The starting design was an antibody Fv that sat against helices and neighbouring strands of its target, a DUF5678 domain-containing protein from a Candidatus Bathyarchaeota archaeon. All structures and binding effects described here came from computation, not from measurement.

Target sequence: MQSEYLAMFDDHEQNWAWFKKNYQQLLKKFNREYVAIYQRKVVDHDKDLSHLAKRVRANYPSNRVLVEYVTSEKIVLVL

Starting design: VH: EVKLVESGGGLVQPGGSLKLSCATSGFSFSFTVLYWVRQNSEKRLEWVAFIEVLWGFTFYADIVKGRFTISRDNAKNTLYLQMSRLKSEDTAMYYCTRLVRVFNPDSPAHNALEDWGQGTLVTVSA VL: DIQMTQTTSSLSASLGDRVTISCRASQDFKNRVNWYQQKPDGTVKLLIFYASSLQSGVPSRFSGSGSGTDYSLTISNLEQEDIATYFCQQYVRGIVTFGGGTKLEIL

The two are predicted to dock like this:
């Protein structure tokens, strides 16, 4: 249990760093959607979080998947 | 406006049980990370437990592991802490807090406990 | 083991003063250090994140600095509302660790 949680947090940090680095490109493709990121790659996306989460649980180890919401609103507010 | 309101604190005897609640509003409850953090009489703050709500993964500080259970009800936007086998050292103000990932394209990304409730007091004494 | 040390437990100053509160981490957390204000009524508020970034809505008289294991919170032009206890805090893989706090009193 404890080592599984450490691996989950390490994967989360790597996926988050990738998301941040690629944020502008993700905005162009997935504005106003949730993206599922596995091993530093977008593997699924949806406007509906529940539908996305269901597919992620079915196809990936969810403790290794980062889900984030992509929105242009923060980009607009950063003038 | 983000709002976190704790309740359920009180006086209990050693060995007793108590369930805390944290009613939330103003953010996506199903897409968040929530903590219980406590402050003892010496004013020291320490984390107790947290839950990543989307996947339901729960984590506990060693000192409470096996005695406390963090849980939630997504329909009510409410976080819980079930406390059992309470000891005098569990006496503290219990805060519900929300971990927020701060992201701005022009500044560092970071995790912080941005939103805090007012706390609910738990006193464990004979 | 992770520790955050605030060696000054309380500190007195006058209105208009500049004060500096110190925090030492047991190891280099690469600026993953936050600062919090706890008012006497128990209300807790984030002031500074990532060592030096100012939280939205926090007055610019608050600033953070430091790197490696040594971090500081500076309050310039001290005001009555700044009576509070100040905590540093680190975050690593879900684990949060707080310093012991520094209580600020205004003479």
């Amino acid at each position: 249990m404890q080592s599984e949680y450490l691996a989950m947090f390490d994967d989360h940090e790597q996926n988050w760093a990738w998301f941040k680095k690629n944020y502008q490109q993700l905005l162009k493709k997935f504005n106003r959607e949730y993206v599922a990121i596995y091993q530093r790659k977008v593997v699924d996306h949806d406007k509906d979080l529940s539908h996305l989460a269901k597919r992620v649980r079915a196809n990936y180890p969810s403790n290794r998947v980062l889900v984030e919401y992509v929105t242009s609103e923060k980009i607009v507010l950063v003038l | 406006e983000v709002k976190l309101v704790e309740s359920g604190g009180g006086l209990v005897q050693p060995g007793g049980s108590l369930k805390l609640s944290c009613a939330t509003s103003g953010f996506s409850f199903s897409f968040t990370v929530l903590y219980w953090v406590r402050q003892n009489s010496e004013k020291r703050l320490e984390w107790v437990a947290f839950i990543e709500v989307l996947w339901g993964f729960t984590f506990y500080a060693d000192i409470v592991k096996g005695r406390f259970t963090i849980s939630r009800d997504n329909a009510k936007n409410t976080l819980y802490l079930q406390m059992s086998r309470l000891k005098s050292e569990d006496t503290a103000m219990y805060y519900c807090t929300r971990l927020v990932r701060v992201f701005n394209p022009d500044s560092p990304a970071h995790n912080a406990l941005e939103d805090w409730g007012q706390g609910t007091l738990v006193t464990v004494s004979a | 083991d992770i520790q955050m040390t605030q060696t000054t437990s309380s500190l007195s100053a006058s209105l208009g003063d500049r004060v500096t509160i110190s925090c030492r981490a047991s190891q280099d957390f690469k600026n993953r250090v936050n600062w919090y204000q706890q008012k006497p009524d128990g209300t807790v508020k984030l002031l500074i994140f990532y060592a030096s970034s100012l939280q939205s809505g926090v007055p610019s008289r608050f600033s953070g600095s430091g790197s490696g294991t040594d971090y500081s919170l500076t309050i310039s032009n001290l005001e009555q509302e700044d009576i509070a206890t100040y905590f540093c805090q680190q975050y690593v893989r879900g684990i949060v660790t707080f310093g012991g706090g520094t209580k600020l009193e205004i003479l």

Binder residues are labelled HC (heavy chain) or LC (light chain) and numbered sequentially along each chain; unlabelled residues belong to the target.

The heavy chain made most of the interface. In CDR-H2, HC Trp55 nestled among Ala53, Val56, Arg57, Ser62 and Val67 and hydrogen-bonded to the target backbone. HC Leu54 and, from CDR-H1, HC Phe31 covered Leu49 and Val67. HC Phe50, HC Phe57 and HC Phe59 lined the helix bearing Tyr5, Met8 and Phe9, where LC Arg93 formed a salt bridge with Asp10. CDR-H3 lay over Trp16.

The first mutant combined HC p.Ser30Ala with LC p.Gly94Tyr. Where these changes were made, predicted affinity slipped. HC Ala30 lost the serine's faint contact with Leu49, and LC Tyr94 in CDR-L3, for all its bulk, only grazed Phe9, as glycine had. The pose shifted and HC Ala109 left Trp16. The starting design remained the baseline, the best design so far and the parent of the next mutant.

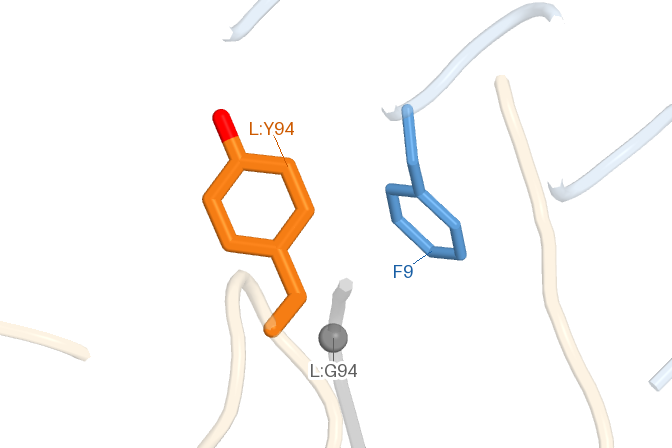
LC p.Gly94Tyr is shown near target Phe9, with the old residue gray, the new one orange and the target blue. Here and below, any dashes link polar atoms that lie close in one sampled model; a bond that most other predictions lack is treated as absent in the text.

Of the baseline and a mutant carrying HC p.Arg101Asn and LC p.Arg32Ile, the better predicted binder was the baseline. HC Arg101 in CDR-H3 had rested on Trp16, whereas asparagine only brushed Glu68 in a shifted pose. The CDR-L1 change removed a marginal contact with Glu13. Asparagine may have been too short to cover the tryptophan ring.

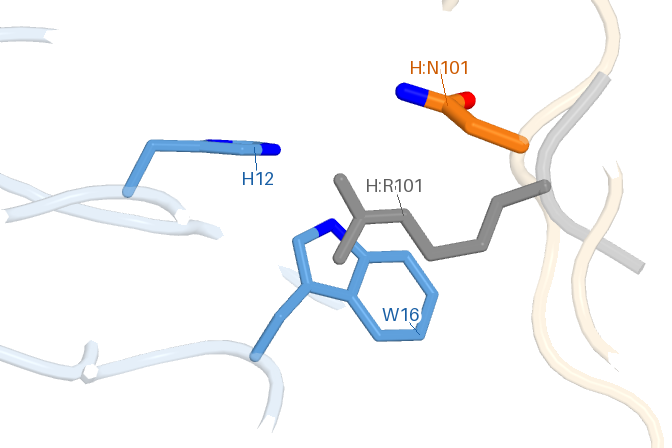
HC p.Arg101Asn is shown with target His12 and Trp16.

According to the prediction, the mutant with HC p.Phe31Tyr and HC p.Phe57His bound far worse than the baseline. HC Phe31 had contacted Tyr34, Leu49, Val67 and Glu68, and HC Phe57 had met Met8 and Asn63. Both changes added polarity at largely hydrophobic sites, a plausible penalty, but the mutant could not be placed reliably, so the cause stayed uncertain.

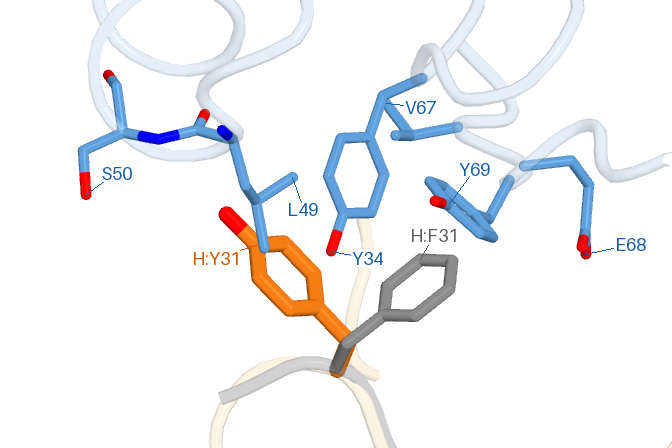
HC p.Phe31Tyr is overlaid on the earlier pose, near target Tyr34, Leu49 and Val67.

Where HC p.Phe50Val and LC p.Tyr91Met were made, computed affinity was roughly preserved. HC Val50 gave up the ring's packing against Phe9 and just reached Tyr5, while LC Met91 lost a slight touch on Phe9. These contacts seemed dispensable, but a tie did not replace the baseline.

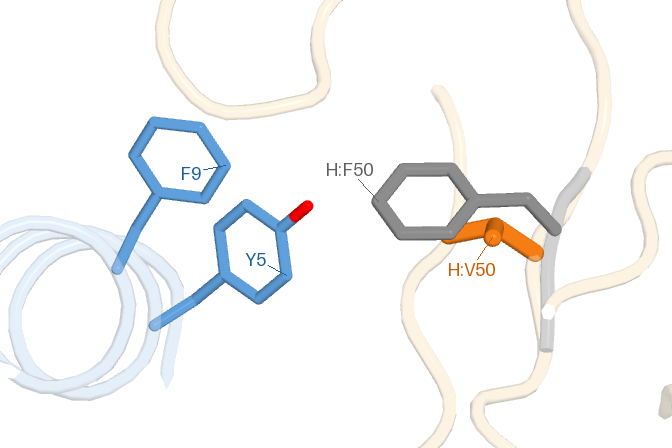
HC p.Phe50Val appears beside target Tyr5 and Phe9.

The next mutant altered CDR-H3 with HC p.Phe103Glu, HC p.Ala109Val and HC p.Asn111Arg. Between it and the baseline, the better predicted binder was the mutant. HC Glu103 traded aromatic packing against Trp16, Lys20 and Tyr23 for a salt bridge with Lys20. HC Val109 stayed on Trp16, and HC Arg111 found no stable partner where asparagine had skimmed Glu13. The pose shifted, and HC Arg101 gained a salt bridge with Glu68. Charge pairing probably helped, though no single change could be credited. All three were carried forward.

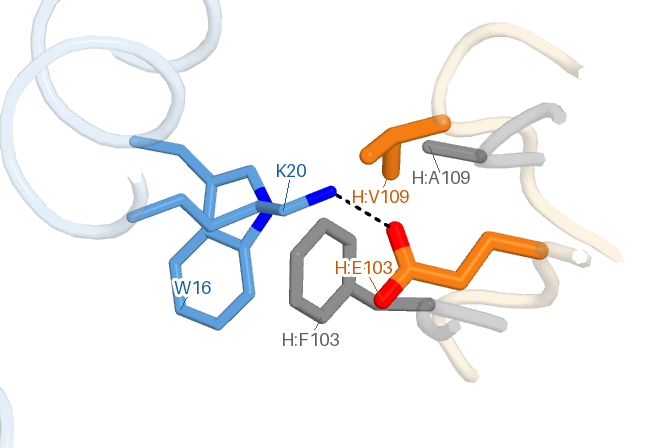
HC p.Phe103Glu and HC p.Ala109Val are shown with target Trp16 and Lys20, the old binder overlaid on the new pose.

The mutant with HC p.Phe50Val and HC p.Leu54Ser was predicted to bind far worse than the baseline. HC Ser54 made a backbone hydrogen bond to Arg57 but lacked leucine's packing on Leu49 and Val67. HC Val50 met Tyr5 instead of Phe9, and in the shifted pose other contacts with Phe9 and Tyr34 vanished. Since that valine had been tolerated earlier, uncovering the hydrophobic patch beneath the leucine was the likelier cause.

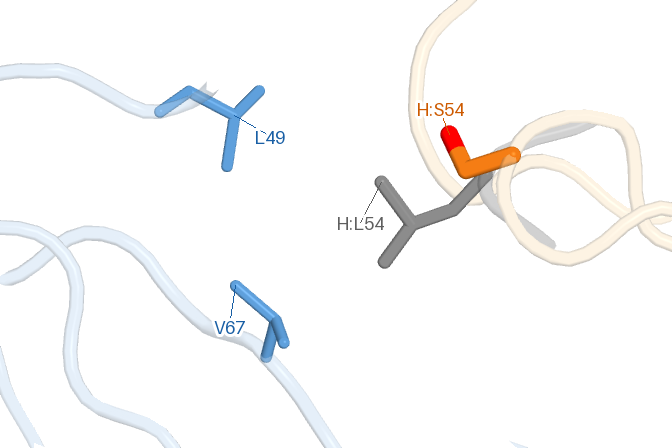
HC p.Leu54Ser is drawn with target Leu49 and Val67.

With HC p.Phe31Leu and HC p.Asp106Glu in place, predicted affinity climbed. HC Leu31 kept the ring's contacts with Tyr34, Leu49 and Val67 and regained one with Glu68. Neither acid at HC position 106 in CDR-H3 engaged the target, which suggested, without proving, that leucine fitted this patch better. Both changes entered the baseline.

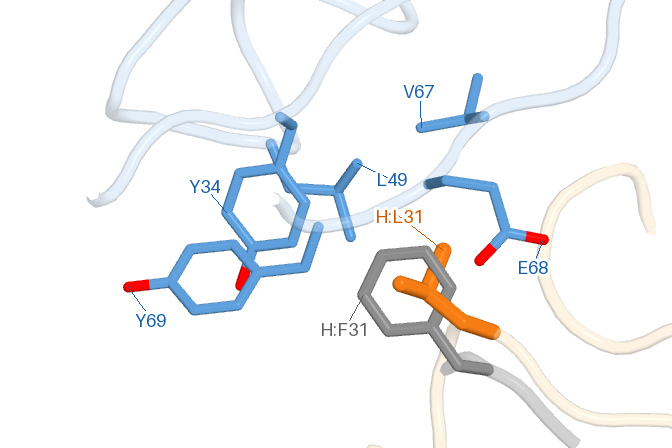
HC p.Phe31Leu is shown among target Tyr34, Leu49, Val67 and Glu68.

Of the baseline and the mutant with HC p.Phe57Ile and HC p.Arg101Met, the stronger modelled binder was the baseline. HC Ile57 retained Met8 and Asn63 and added Tyr5. HC Met101 still lay on Trp16 but, being uncharged, lost the salt bridges that arginine now made with Glu13 and Glu68. LC Arg32 also replaced HC Arg111 as a partner of Glu13. Either the altered charge network or the missing ring at HC position 57 could have been responsible.

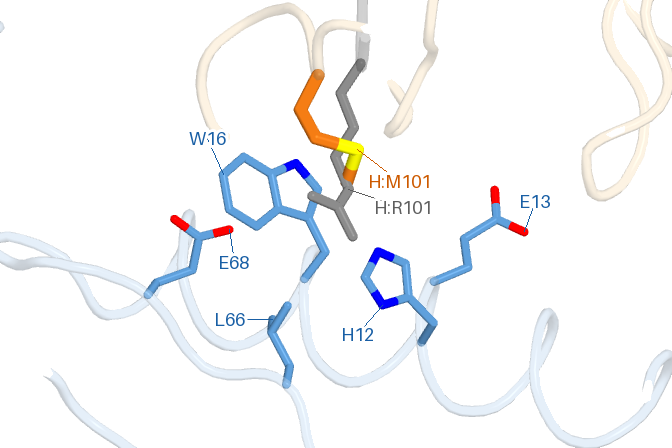
HC p.Arg101Met appears with target Glu13, Trp16 and Glu68.

According to the prediction, the mutant carrying HC p.Leu31Ala and LC p.Ser56Gln bound far worse than the baseline. Alanine's lone methyl group held none of leucine's contacts, whereas LC position 56 in CDR-L2 was off the interface before and after. The likely problem was the space left empty over Tyr34, Leu49 and Val67.

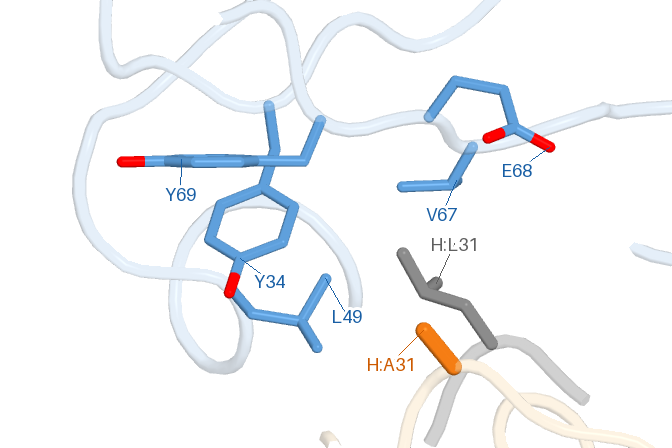
HC p.Leu31Ala is shown against target Tyr34, Leu49 and Val67.

Where HC p.Thr58Ala and LC p.Val96Ile were introduced, predicted affinity held about level, and neither was kept. HC Thr58 no longer made its original backbone hydrogen bond to Tyr5, and neither position engaged the target in baseline or mutant, so there was apparently little to lose.

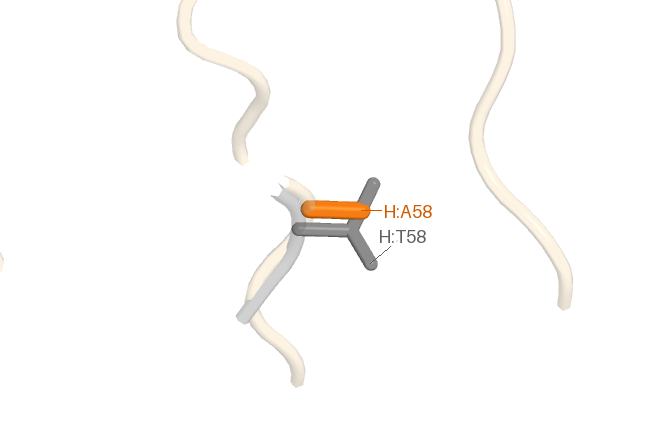
HC p.Thr58Ala is shown with no target residue near enough to draw.

Between the baseline and the mutant with HC p.Val33Met and HC p.Phe59Val, neither was clearly the better predicted binder. In CDR-H1, HC Met33 reached Phe9, which valine had not. HC Val59 kept Tyr5 but let go of Met8 and Phe9. Gain and loss may have cancelled, and the baseline stood.

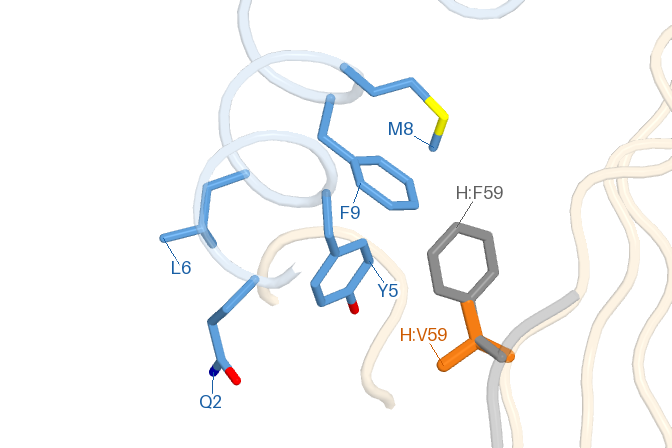
HC p.Phe59Val is drawn beside target Tyr5, Met8 and Phe9.

The mutant with HC p.Phe57Lys and LC p.Arg93His was computed to bind far worse than the baseline. In place of a ring against Met8 and Asn63, HC Lys57 put a positive charge near the target's Arg57. LC His93 lost the Asp10 salt bridge and, in a different pose, lay against Tyr5, Met8 and Phe9, with hydrogen bonds to the backbone of Tyr5 and Leu79. Repulsion and the broken charge pair probably outweighed these new contacts.

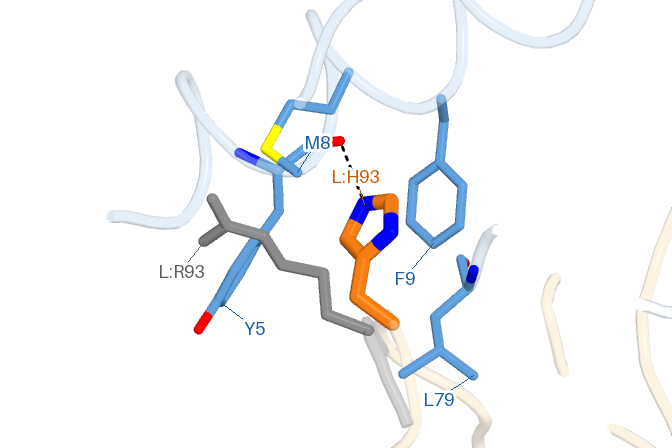
LC p.Arg93His is shown with target Tyr5, Met8, Phe9 and Leu79, the old binder overlaid on the new pose.

Where HC p.Glu52Lys and HC p.Phe59His were made, modelled affinity was essentially preserved. HC Lys52 grazed Met8 and His12 from a previously idle position, while HC His59 retained only Tyr5. New hydrogen bonds to His12 from HC Arg101 and HC Arg111 may have compensated. Neither change was adopted.

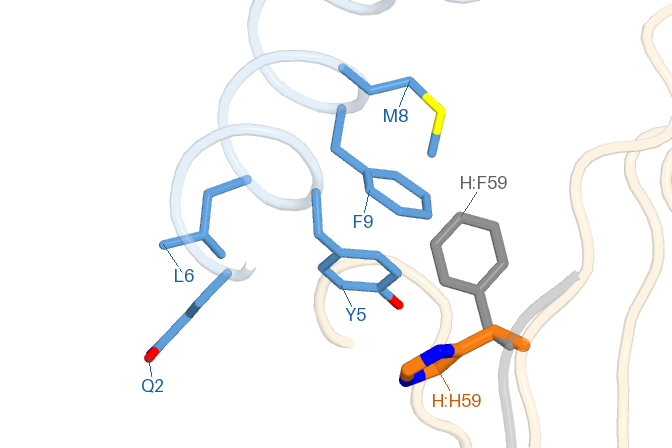
HC p.Phe59His appears beside target Tyr5, Met8 and Phe9.

Of the baseline and the mutant carrying HC p.Val33Phe and HC p.Phe59Ile, the better predicted binder was the mutant. HC Phe33 reached both Phe9 and His12, where valine had made no lasting contact. HC Ile59 released Met8 but held Tyr5 and Phe9. Compared with the earlier methionine and valine, this pair covered more of the helix, a plausible reason for the gain. Both joined the baseline.

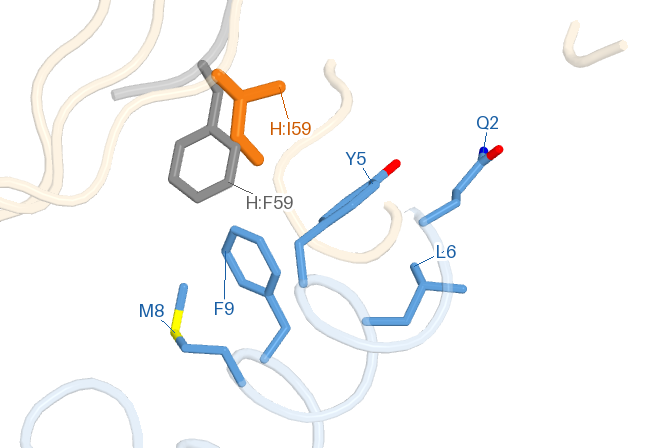
HC p.Phe59Ile is shown beside target Tyr5, Met8 and Phe9.

According to the prediction, the mutant with HC p.Ser30Ala and HC p.Arg101Phe bound much like the baseline, which was retained. HC Ala30 skimmed Leu49 as serine had. HC Phe101 lost arginine's hydrogen bond to His12 and salt bridge with Glu68, but packed against both His12 and Trp16. Charge thus seemed optional here: a broad, flat group may have supplied what asparagine and methionine had not.

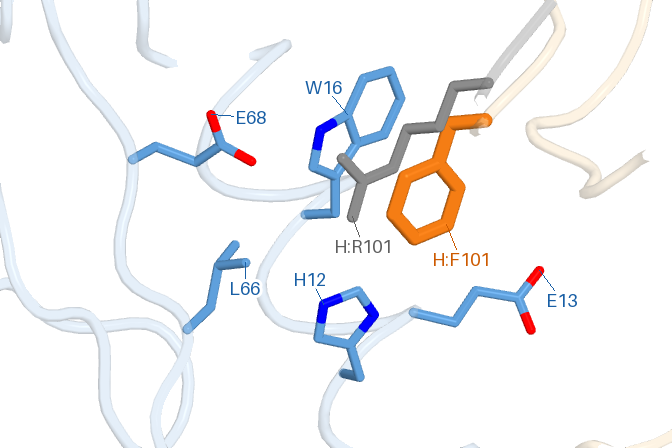
HC p.Arg101Phe is drawn with target His12, Trp16 and Glu68.

Where HC p.Arg101Phe was paired with HC p.Glu103Leu, expected affinity stayed about the same. The ring again covered His12 and Trp16, and HC Leu103 exchanged the Lys20 salt bridge for contact with Trp16 and Val76. Hydrophobic packing appeared to substitute for charge pairing without surpassing it, so the baseline stayed.

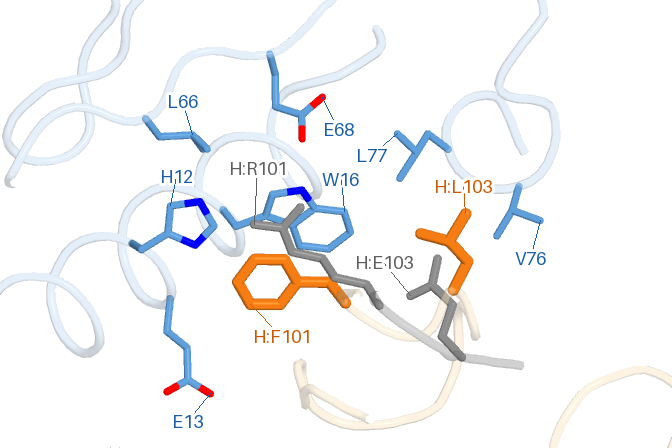
HC p.Arg101Phe and HC p.Glu103Leu appear with target His12, Trp16 and Val76.

Between the baseline and the mutant with HC p.Phe50Leu and HC p.Arg111Lys, the prediction favored neither. HC Lys111 kept arginine's salt bridge with Glu13, and HC Leu50 lost contact with Phe9, again suggesting that the ring there mattered little. These changes were not carried forward.

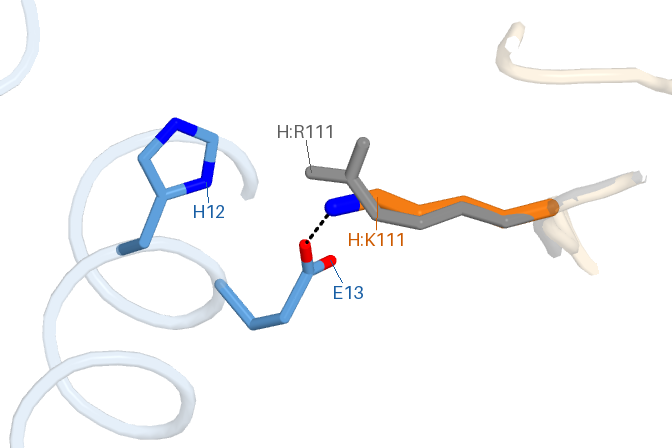
HC p.Arg111Lys is shown with target His12 and Glu13.

The best design overall therefore carried HC p.Phe31Leu, HC p.Val33Phe, HC p.Phe59Ile, HC p.Phe103Glu, HC p.Asp106Glu, HC p.Ala109Val and HC p.Asn111Arg, with the light chain unchanged. It was predicted to bind far better than the start, through a confidently modelled interface.

Final design: VH: EVKLVESGGGLVQPGGSLKLSCATSGFSFSLTFLYWVRQNSEKRLEWVAFIEVLWGFTIYADIVKGRFTISRDNAKNTLYLQMSRLKSEDTAMYYCTRLVRVENPESPVHRALEDWGQGTLVTVSA VL: DIQMTQTTSSLSASLGDRVTISCRASQDFKNRVNWYQQKPDGTVKLLIFYASSLQSGVPSRFSGSGSGTDYSLTISNLEQEDIATYFCQQYVRGIVTFGGGTKLEIL

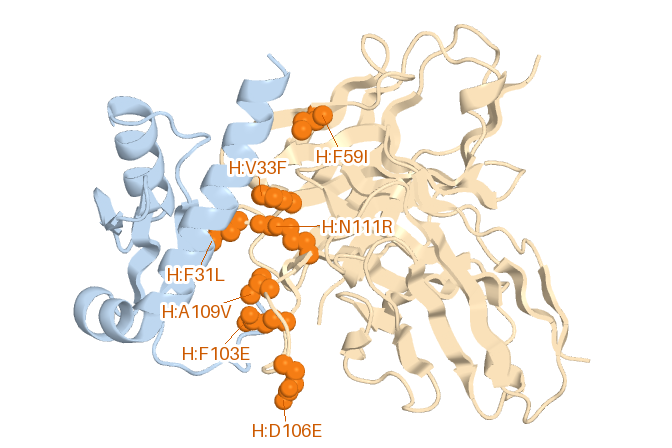
The final complex is shown with the target pale blue, the binder pale orange and side chains that differ from the start as orange spheres.

For this target, the predictions favored hydrophobic cover of two surfaces. Around Leu49 and Val67, they favored leucines at HC positions 31 and 54, beside HC Trp55, which was extensively engaged but never varied. Along the helix from Tyr5 to His12, they favored HC Phe33 together with HC Ile59, and a retained HC Phe57, while HC position 50 could accept smaller side chains. Over Trp16, arginine or phenylalanine suited HC position 101. The best design also paired HC Glu103 with Lys20, HC Arg111 with Glu13 and LC Arg93 with Asp10, although leucine could stand in for the first and lysine for the second. The changes to avoid, each seen only alongside another, were alanine or tyrosine at HC position 31, serine at HC position 54, asparagine or methionine at HC position 101, histidine at LC position 93, and replacements of HC Phe57, especially polar or positively charged ones.